# Mutating a nanobody against an Actinomycetes CSD domain-containing protein

The nanobody covers a patch of strands and loops on its target, a cold-shock domain (CSD) protein from Actinomycetes. Aromatic side chains and a valine share this surface with arginines, lysines and acidic loop residues.

The target sequence is MVPATVYRWKPTNGTGVIRTDDGTYVWFHVSDLDGLRYADVHEGLPVEVVIDWTPQDKFECRAEHVRPPSPLSAP

The starting nanobody, our first running best, is EVQLVESGGGLVQPGRSLTLSCAASGFTSSPEQMGWYRQAPGKQRELVAAIDDVQIKYADSVKGRFTISRDNAKNSIYLQMNSLRPEDTALYYCAAYDLREDFRLYWGQGTQVTVSS

Predicted starting complex, target first:
Amino acid sequence: MVPATVYRWKPTNGTGVIRTDDGTYVWFHVSDLDGLRYADVHEGLPVEVVIDWTPQDKFECRAEHVRPPSPLSAP
Amino acid sequence: EVQLVESGGGLVQPGRSLTLSCAASGFTSSPEQMGWYRQAPGKQRELVAAIDDVQIKYADSVKGRFTISRDNAKNSIYLQMNSLRPEDTALYYCAAYDLREDFRLYWGQGTQVTVSS
């Protein structure tokens, strides 16, 4: 699990981009949400992400899970 | 159309320096992140350095030797490569994320860097 923030969100098609604190951009689809409701997703939302590093033609990586942040992961 | 054009590659001796350049065109808005990746024969492509509006990151293997920079024209990046080693031999690719219009990473064709005595 890696702490991150929702960077871009397109609610009309349920896709978005997460940015990790170290500057990795991670693509996600609404089906990747785990413990988050669709209606709660917005740009700037803190999350934790499980990254799938399988090479993608259009992205370096994709989210396997996008979850609410753990209280222990807070700075 | 989106294009990334790398230049500055070549054959150099160990310990020498090279500067790579990448010019981006065809983006409707500035790419959010641009970076350099490299691929040696028989190896997977790996990140070398990336730069966005917030931070710069480097691979551990190049830290302290390579410096990425971005032109205020906002569509060009450079890689200053100092103290080159034979292990740095690779095809170096420029890459850029367009995260405003499309959610995708674009790649250049690559420029060859060969470090050999």

Numbering is sequential along each chain and follows no antibody scheme. All structures and binding effects here are computed and would need checking by experiment.

1. Consider Leu99Val in the binder's CDR3. The leucine rests against target Tyr7, Val17, Tyr25 and Phe59, and its backbone hydrogen-bonds to Arg8. Does the mutation raise, lower or preserve binding? It lowers predicted binding, and the candidate cannot be placed reliably on the target. Valine is shorter and branches nearer the backbone, so it probably fits this hydrophobic patch less well. Leu99 stays.

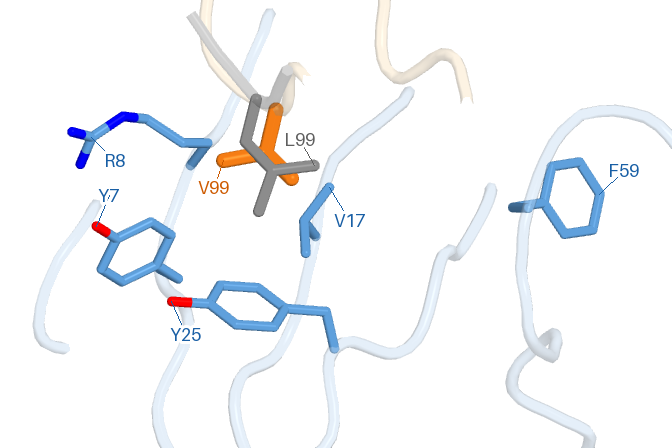
Leu99Val is shown with target Tyr7, Arg8, Val17, Tyr25 and Phe59, with the old side chain gray, the new one orange and target residues blue. The close-ups each come from a single predicted structure, whose polar contacts are dashed; the description keeps to bonds found in a majority of the models.

2. Binder Arg100, in CDR3, only grazes target Arg8. Should we worry that Arg100Gly might wreck binding? No, it seems to leave predicted binding alone. Glycine makes no lasting target contact, suggesting that the arginine contributes little here. The running best is unchanged.

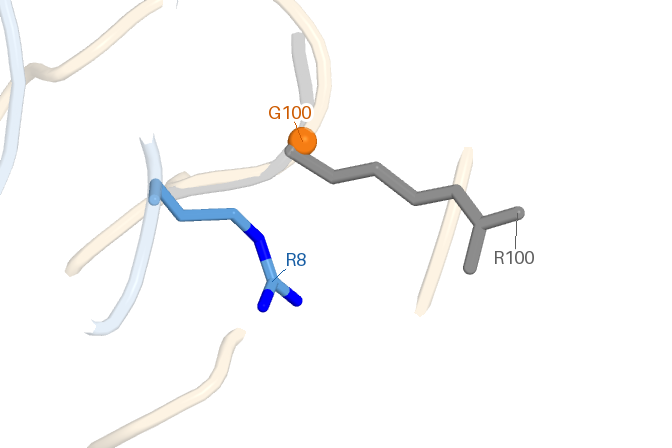
Arg100Gly is shown beside target Arg8.

3. Binder Glu32, in CDR1, lies against target Tyr7 and forms a salt bridge with Arg8. Is Glu32Tyr worth pursuing? No, it is predicted to bind worse, and no dependable arrangement of the complex emerges. A neutral ring cannot replace the charge pairing, which likely matters here. The candidate is dropped.

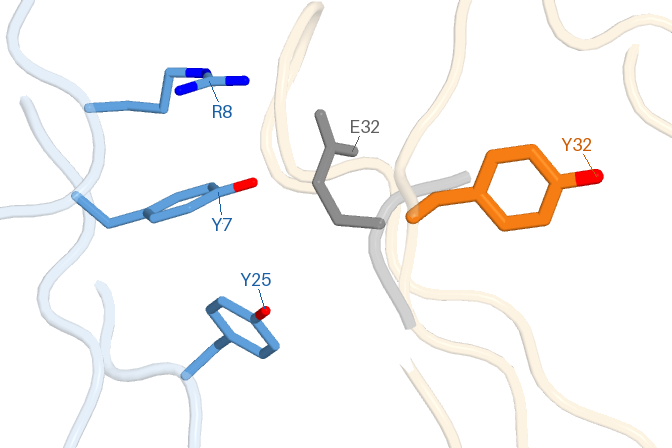
Glu32Tyr is laid onto the earlier design's pose near target Tyr7, Arg8 and Tyr25.

4. Take Leu99Met, replacing the binder leucine that sits among target Tyr7, Val17, Tyr25 and Phe59. Does binding rise, fall or hold? It falls in the prediction, and the nanobody's placement becomes uncertain. Methionine is hydrophobic but unbranched and flexible, so the patch seems to select for shape as well as greasiness. Leucine is retained.

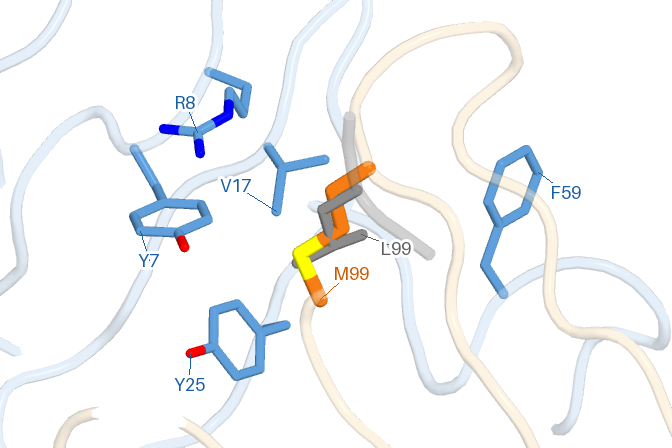
Leu99Met is shown among target Tyr7, Val17, Tyr25 and Phe59.

5. In CDR3, binder Arg100 brushes target Arg8, while binder Leu105 shares a backbone-to-backbone hydrogen bond with target Lys58. Is Arg100Tyr with Leu105Asp cause for concern? Yes, binding is predicted to worsen. There is no trustworthy bound structure to explain why, and neither mutation can be blamed alone. Both are discarded.

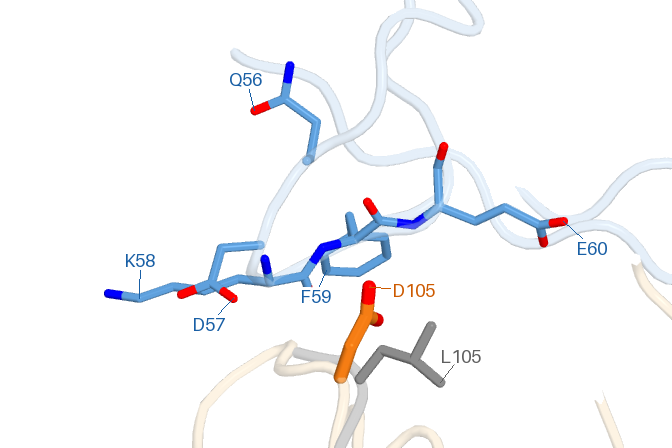
Leu105Asp is laid onto the earlier design's pose beside target Gln56 through Glu60.

6. Is Leu105Arg worth taking further, given that this binder leucine bonds to target Lys58 through the main chain? No, the candidate is expected to bind worse and is set aside. Its bound geometry is unresolved. Arginine could make the same backbone bond, so that contact does not explain the loss.

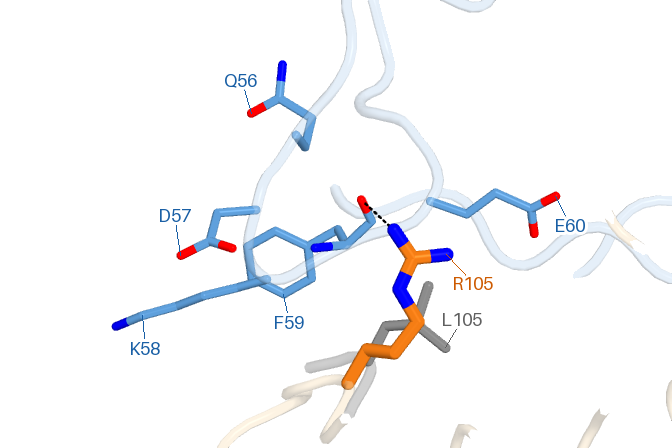
Leu105Arg is shown beside target Gln56 through Glu60.

7. Consider Asp52Gln in the binder's CDR2, where aspartate forms a salt bridge with target Arg19 and a hydrogen bond with Tyr25. Is binding raised, lowered or preserved? Computed binding is lowered, with no clear docking position. Glutamine is neutral and longer, so it probably sacrifices the charge pairing and misaligns the hydrogen bond. Asp52 stays.

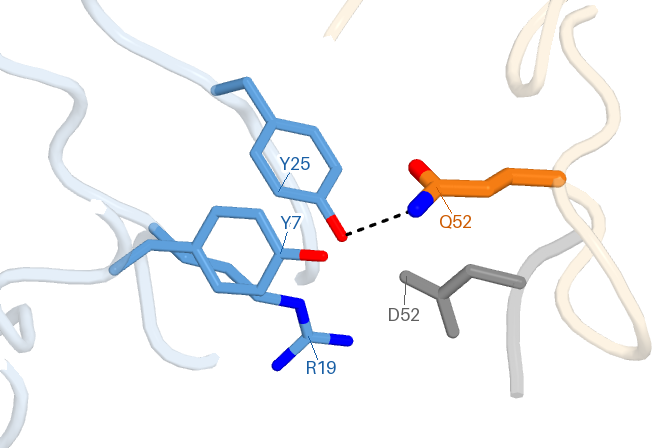
Asp52Gln is shown with target Tyr7, Arg19 and Tyr25.

8. Binder Gln33, in CDR1, hydrogen-bonds to the backbone of target Gly23 and leans on Tyr25. Binder Phe103, in CDR3, covers target Arg8, Lys10, Gly16 and Val17. Should Gln33Lys with Phe103Thr worry us? Yes, predicted binding weakens, and the new contacts cannot be assigned. Either the lost aromatic surface or the replaced amide could be responsible. Neither mutation is kept.

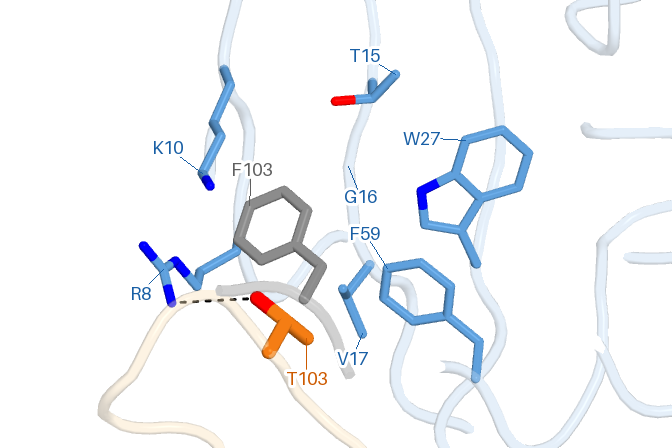
Phe103Thr is shown with target Arg8, Lys10, Val17, Trp27 and Phe59.

9. Does Gln33Val merit pursuit, replacing only the binder glutamine that meets target Gly23 and Tyr25? No, it is modelled as a weaker binder with no settled orientation. Valine's side chain cannot hydrogen-bond, which suggests that glutamine's reach and polar tip are useful. Gln33 remains.

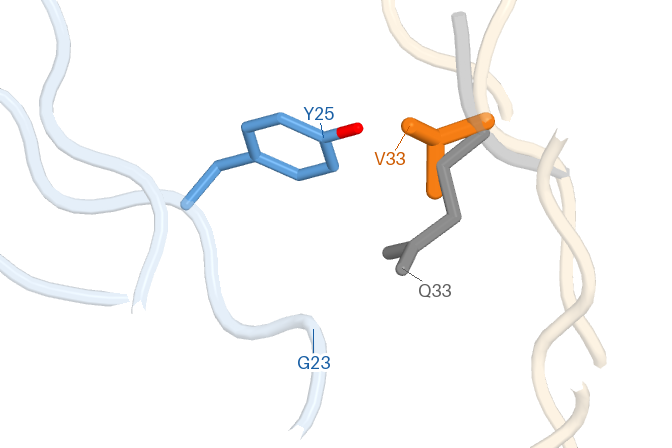
Gln33Val is laid onto the earlier design's pose near target Gly23 and Tyr25.

10. Consider Glu32Lys with Glu101Trp. Binder Glu32 touches target Tyr7 and pairs with Arg8, while binder Glu101, in CDR3, bonds through its backbone to target Lys10. Does binding improve, decline or hold? It is predicted to decline, leaving the complex ill defined. Lysine plausibly repels target Arg8, though the tryptophan may also contribute. The running best stands.

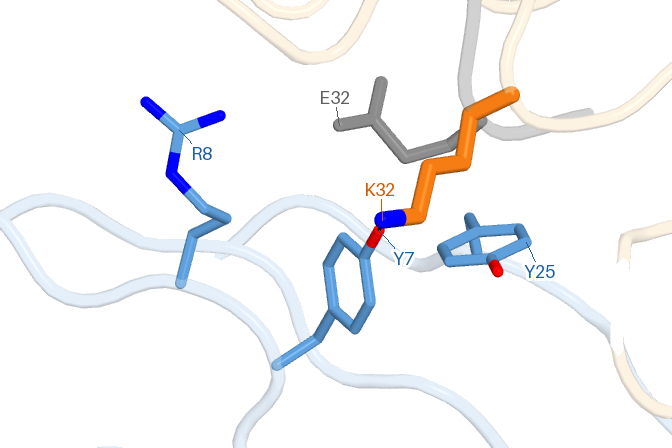
Glu32Lys is shown with target Tyr7, Arg8 and Tyr25.

11. Leu105Tyr puts a ring on the binder residue whose backbone pairs with target Lys58. Should we fear for binding? Yes, it is expected to suffer, and no reliable binding mode appears. Leucine may help shape CDR3 in a way that the tested replacements do not, but the contacts leave this open. Leu105 stays.

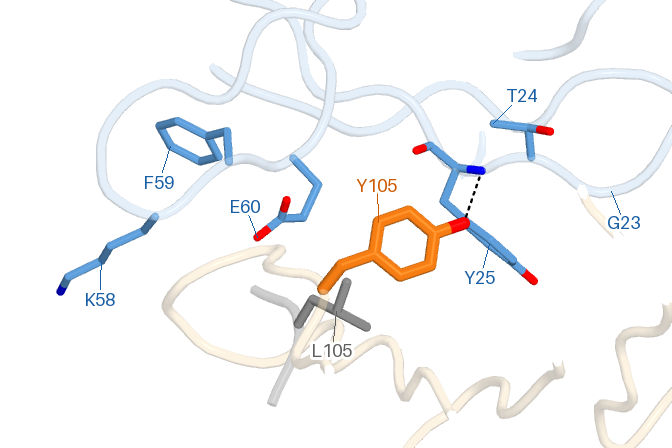
Leu105Tyr is shown with target Tyr25, Lys58, Phe59 and Glu60.

12. Binder Val54, in CDR2, scarcely reaches target Arg19. Is Val54Leu worth pursuing? Not for binding, which is predicted to stay about the same. The longer leucine does settle against target Arg19, but that contact apparently adds little. Valine remains in the running best.

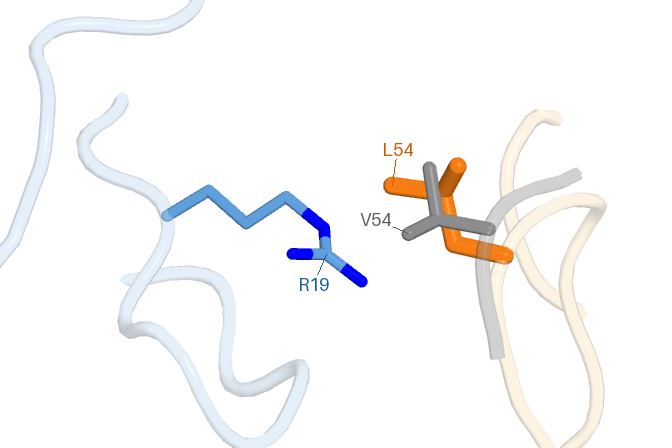
Val54Leu is shown beside target Arg19.

13. Take Glu32Asp, shortening the binder acid that rests on target Tyr7 and pairs with Arg8. Does it raise, lower or preserve binding? It raises predicted binding. Aspartate keeps both interactions and adds a hydrogen bond to target Tyr7, probably because the shorter chain positions its carboxylate to serve both partners. This candidate becomes the running best.

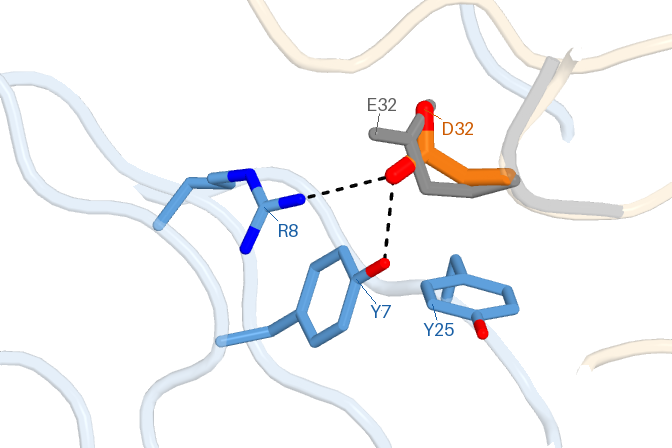
Glu32Asp is shown with target Tyr7, Arg8 and Tyr25.

14. In the running best, binder Arg100 lies near the like charge of target Arg8, and binder Phe103 touches target Arg8, Lys10, Thr15, Gly16, Val17, Trp27 and Phe59. Might Arg100Gly with Phe103Trp wreck binding? No, the pair is predicted to enhance it, and both mutations carry forward. Glycine has no persistent target contact, while tryptophan keeps the ring's partners except Trp27. The larger ring may fill the site better, and glycine may ease repulsion. Arg100Gly alone is neutral in candidate 2, but that design lacks Asp32, so the credit remains uncertain.

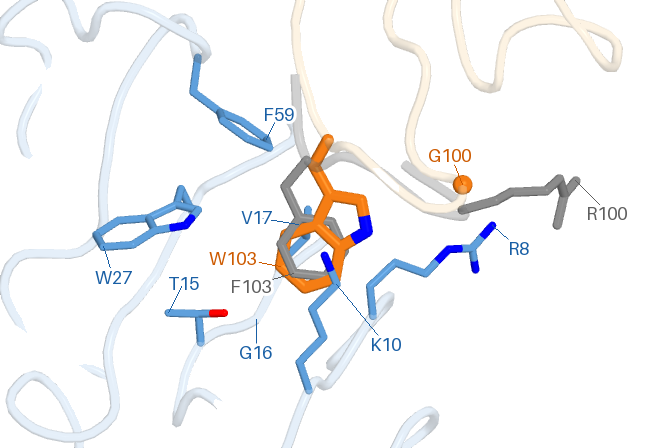
Phe103Trp and Arg100Gly are shown with target Arg8, Lys10, Val17, Trp27 and Phe59.

15. Binder Glu101 holds target Lys10 through a backbone hydrogen bond. Is Glu101Thr worth following up? Yes, it is computed to bind better and becomes the running best. Threonine makes the same bond, so the contacts do not explain the gain. Its branched side chain might steady the loop.

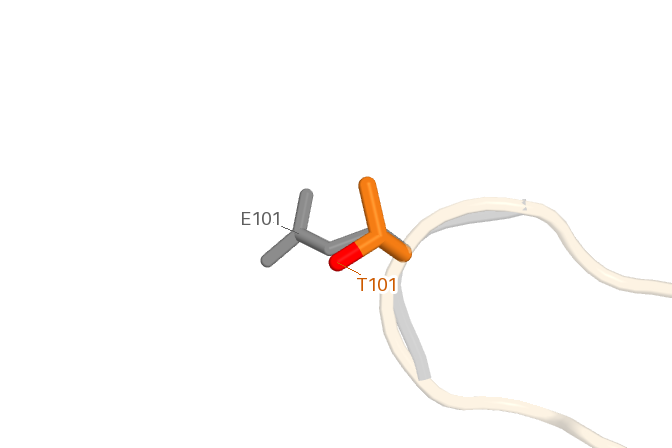
Glu101Thr is shown with no target residue close enough to draw.

16. Consider Leu99Ile. The binder leucine now touches target Tyr7, Tyr25 and Phe59, with its backbone bonded to Arg8. Does its isomer strengthen, weaken or preserve binding? It weakens predicted binding. Isoleucine touches all of these and Val17, but the backbone bond disappears. Binder Lys57 also loses its salt bridge to target Asp22, and binder Thr101 its bond to target Lys10. As with valine, branching near the backbone may shift the loop. Leucine stays.

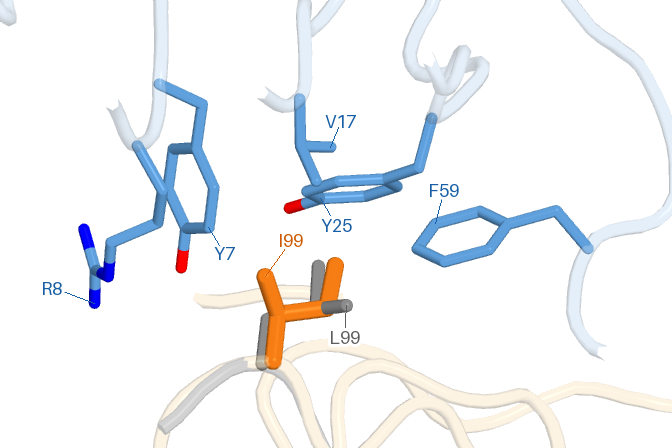
Leu99Ile is shown among target Tyr7, Arg8, Val17, Tyr25 and Phe59.

17. Binder Leu99 meets target Tyr7, Arg8, Tyr25 and Phe59, while binder Trp103 spans target Arg8, Lys10, Thr15 through Val17, and Phe59. Should we worry about Leu99Phe with Trp103Leu? Yes, binding is predicted to be far worse. Neither new side chain reaches target Phe59, and position 99 loses its backbone bond. Binder Tyr97 also parts from target Phe59, and binder Tyr37 and Lys57 lose their bonds to target Glu60 and Asp22, respectively. A new hydrogen bond from binder Trp107 to the backbone of target Asp57 does not compensate. Together the mutations seem to reseat the nanobody, and neither is kept.

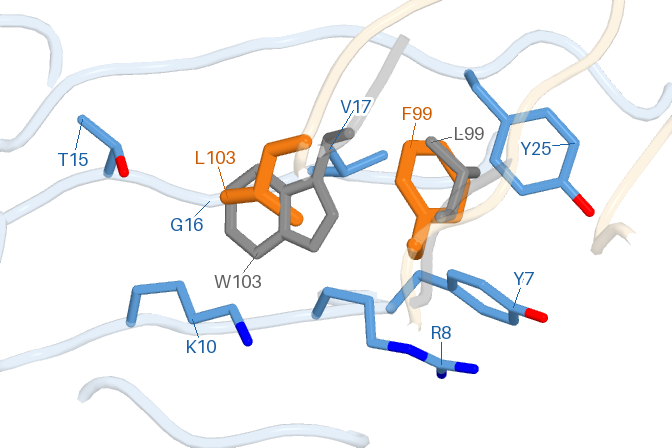
Leu99Phe and Trp103Leu are shown with target Tyr7, Arg8, Lys10, Val17 and Tyr25.

The best design overall is candidate 15, carrying Glu32Asp, Arg100Gly, Glu101Thr and Phe103Trp. It is predicted to bind far better than the start, with a confidently modelled interface.

Its sequence is EVQLVESGGGLVQPGRSLTLSCAASGFTSSPDQMGWYRQAPGKQRELVAAIDDVQIKYADSVKGRFTISRDNAKNSIYLQMNSLRPEDTALYYCAAYDLGTDWRLYWGQGTQVTVSS

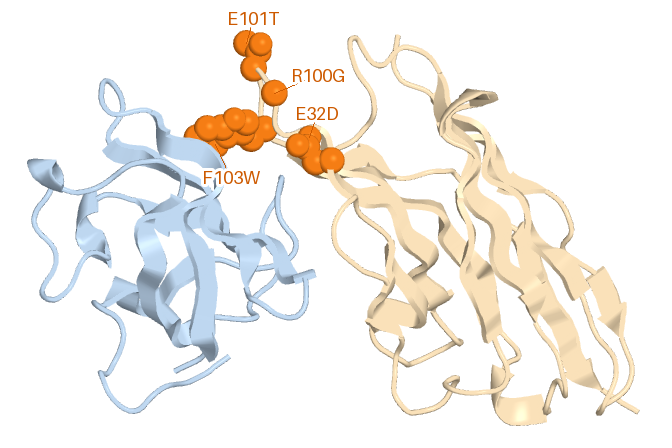
The final complex shows the target in pale blue and the binder in pale orange, with side chains that differ from the start as orange spheres.

Against this target, the predictions favor a closely fitted hydrophobic center in CDR3. That means leucine at binder position 99, against target Tyr7, Tyr25 and Phe59, supported by binder Tyr97. A large aromatic appears to suit binder position 103, with tryptophan faring best alongside Gly100, although every change at 103 comes with another mutation. Threonine is preferred to glutamate at 101, and leucine is preferred at 105, though both bond to the target through their backbones.

Around that center, the predictions favor short acids at binder positions 32 and 52, facing target Arg8 and Arg19, and glutamine at 33, reaching target Gly23. Binder Tyr37, Gln55 and Lys57 add polar contacts with the acidic loops but are untested. The changes to avoid are removing or reversing the charges at 32 and 52, replacing Gln33 or Leu105, reshaping Leu99 even conservatively, and probably giving up the ring at 103.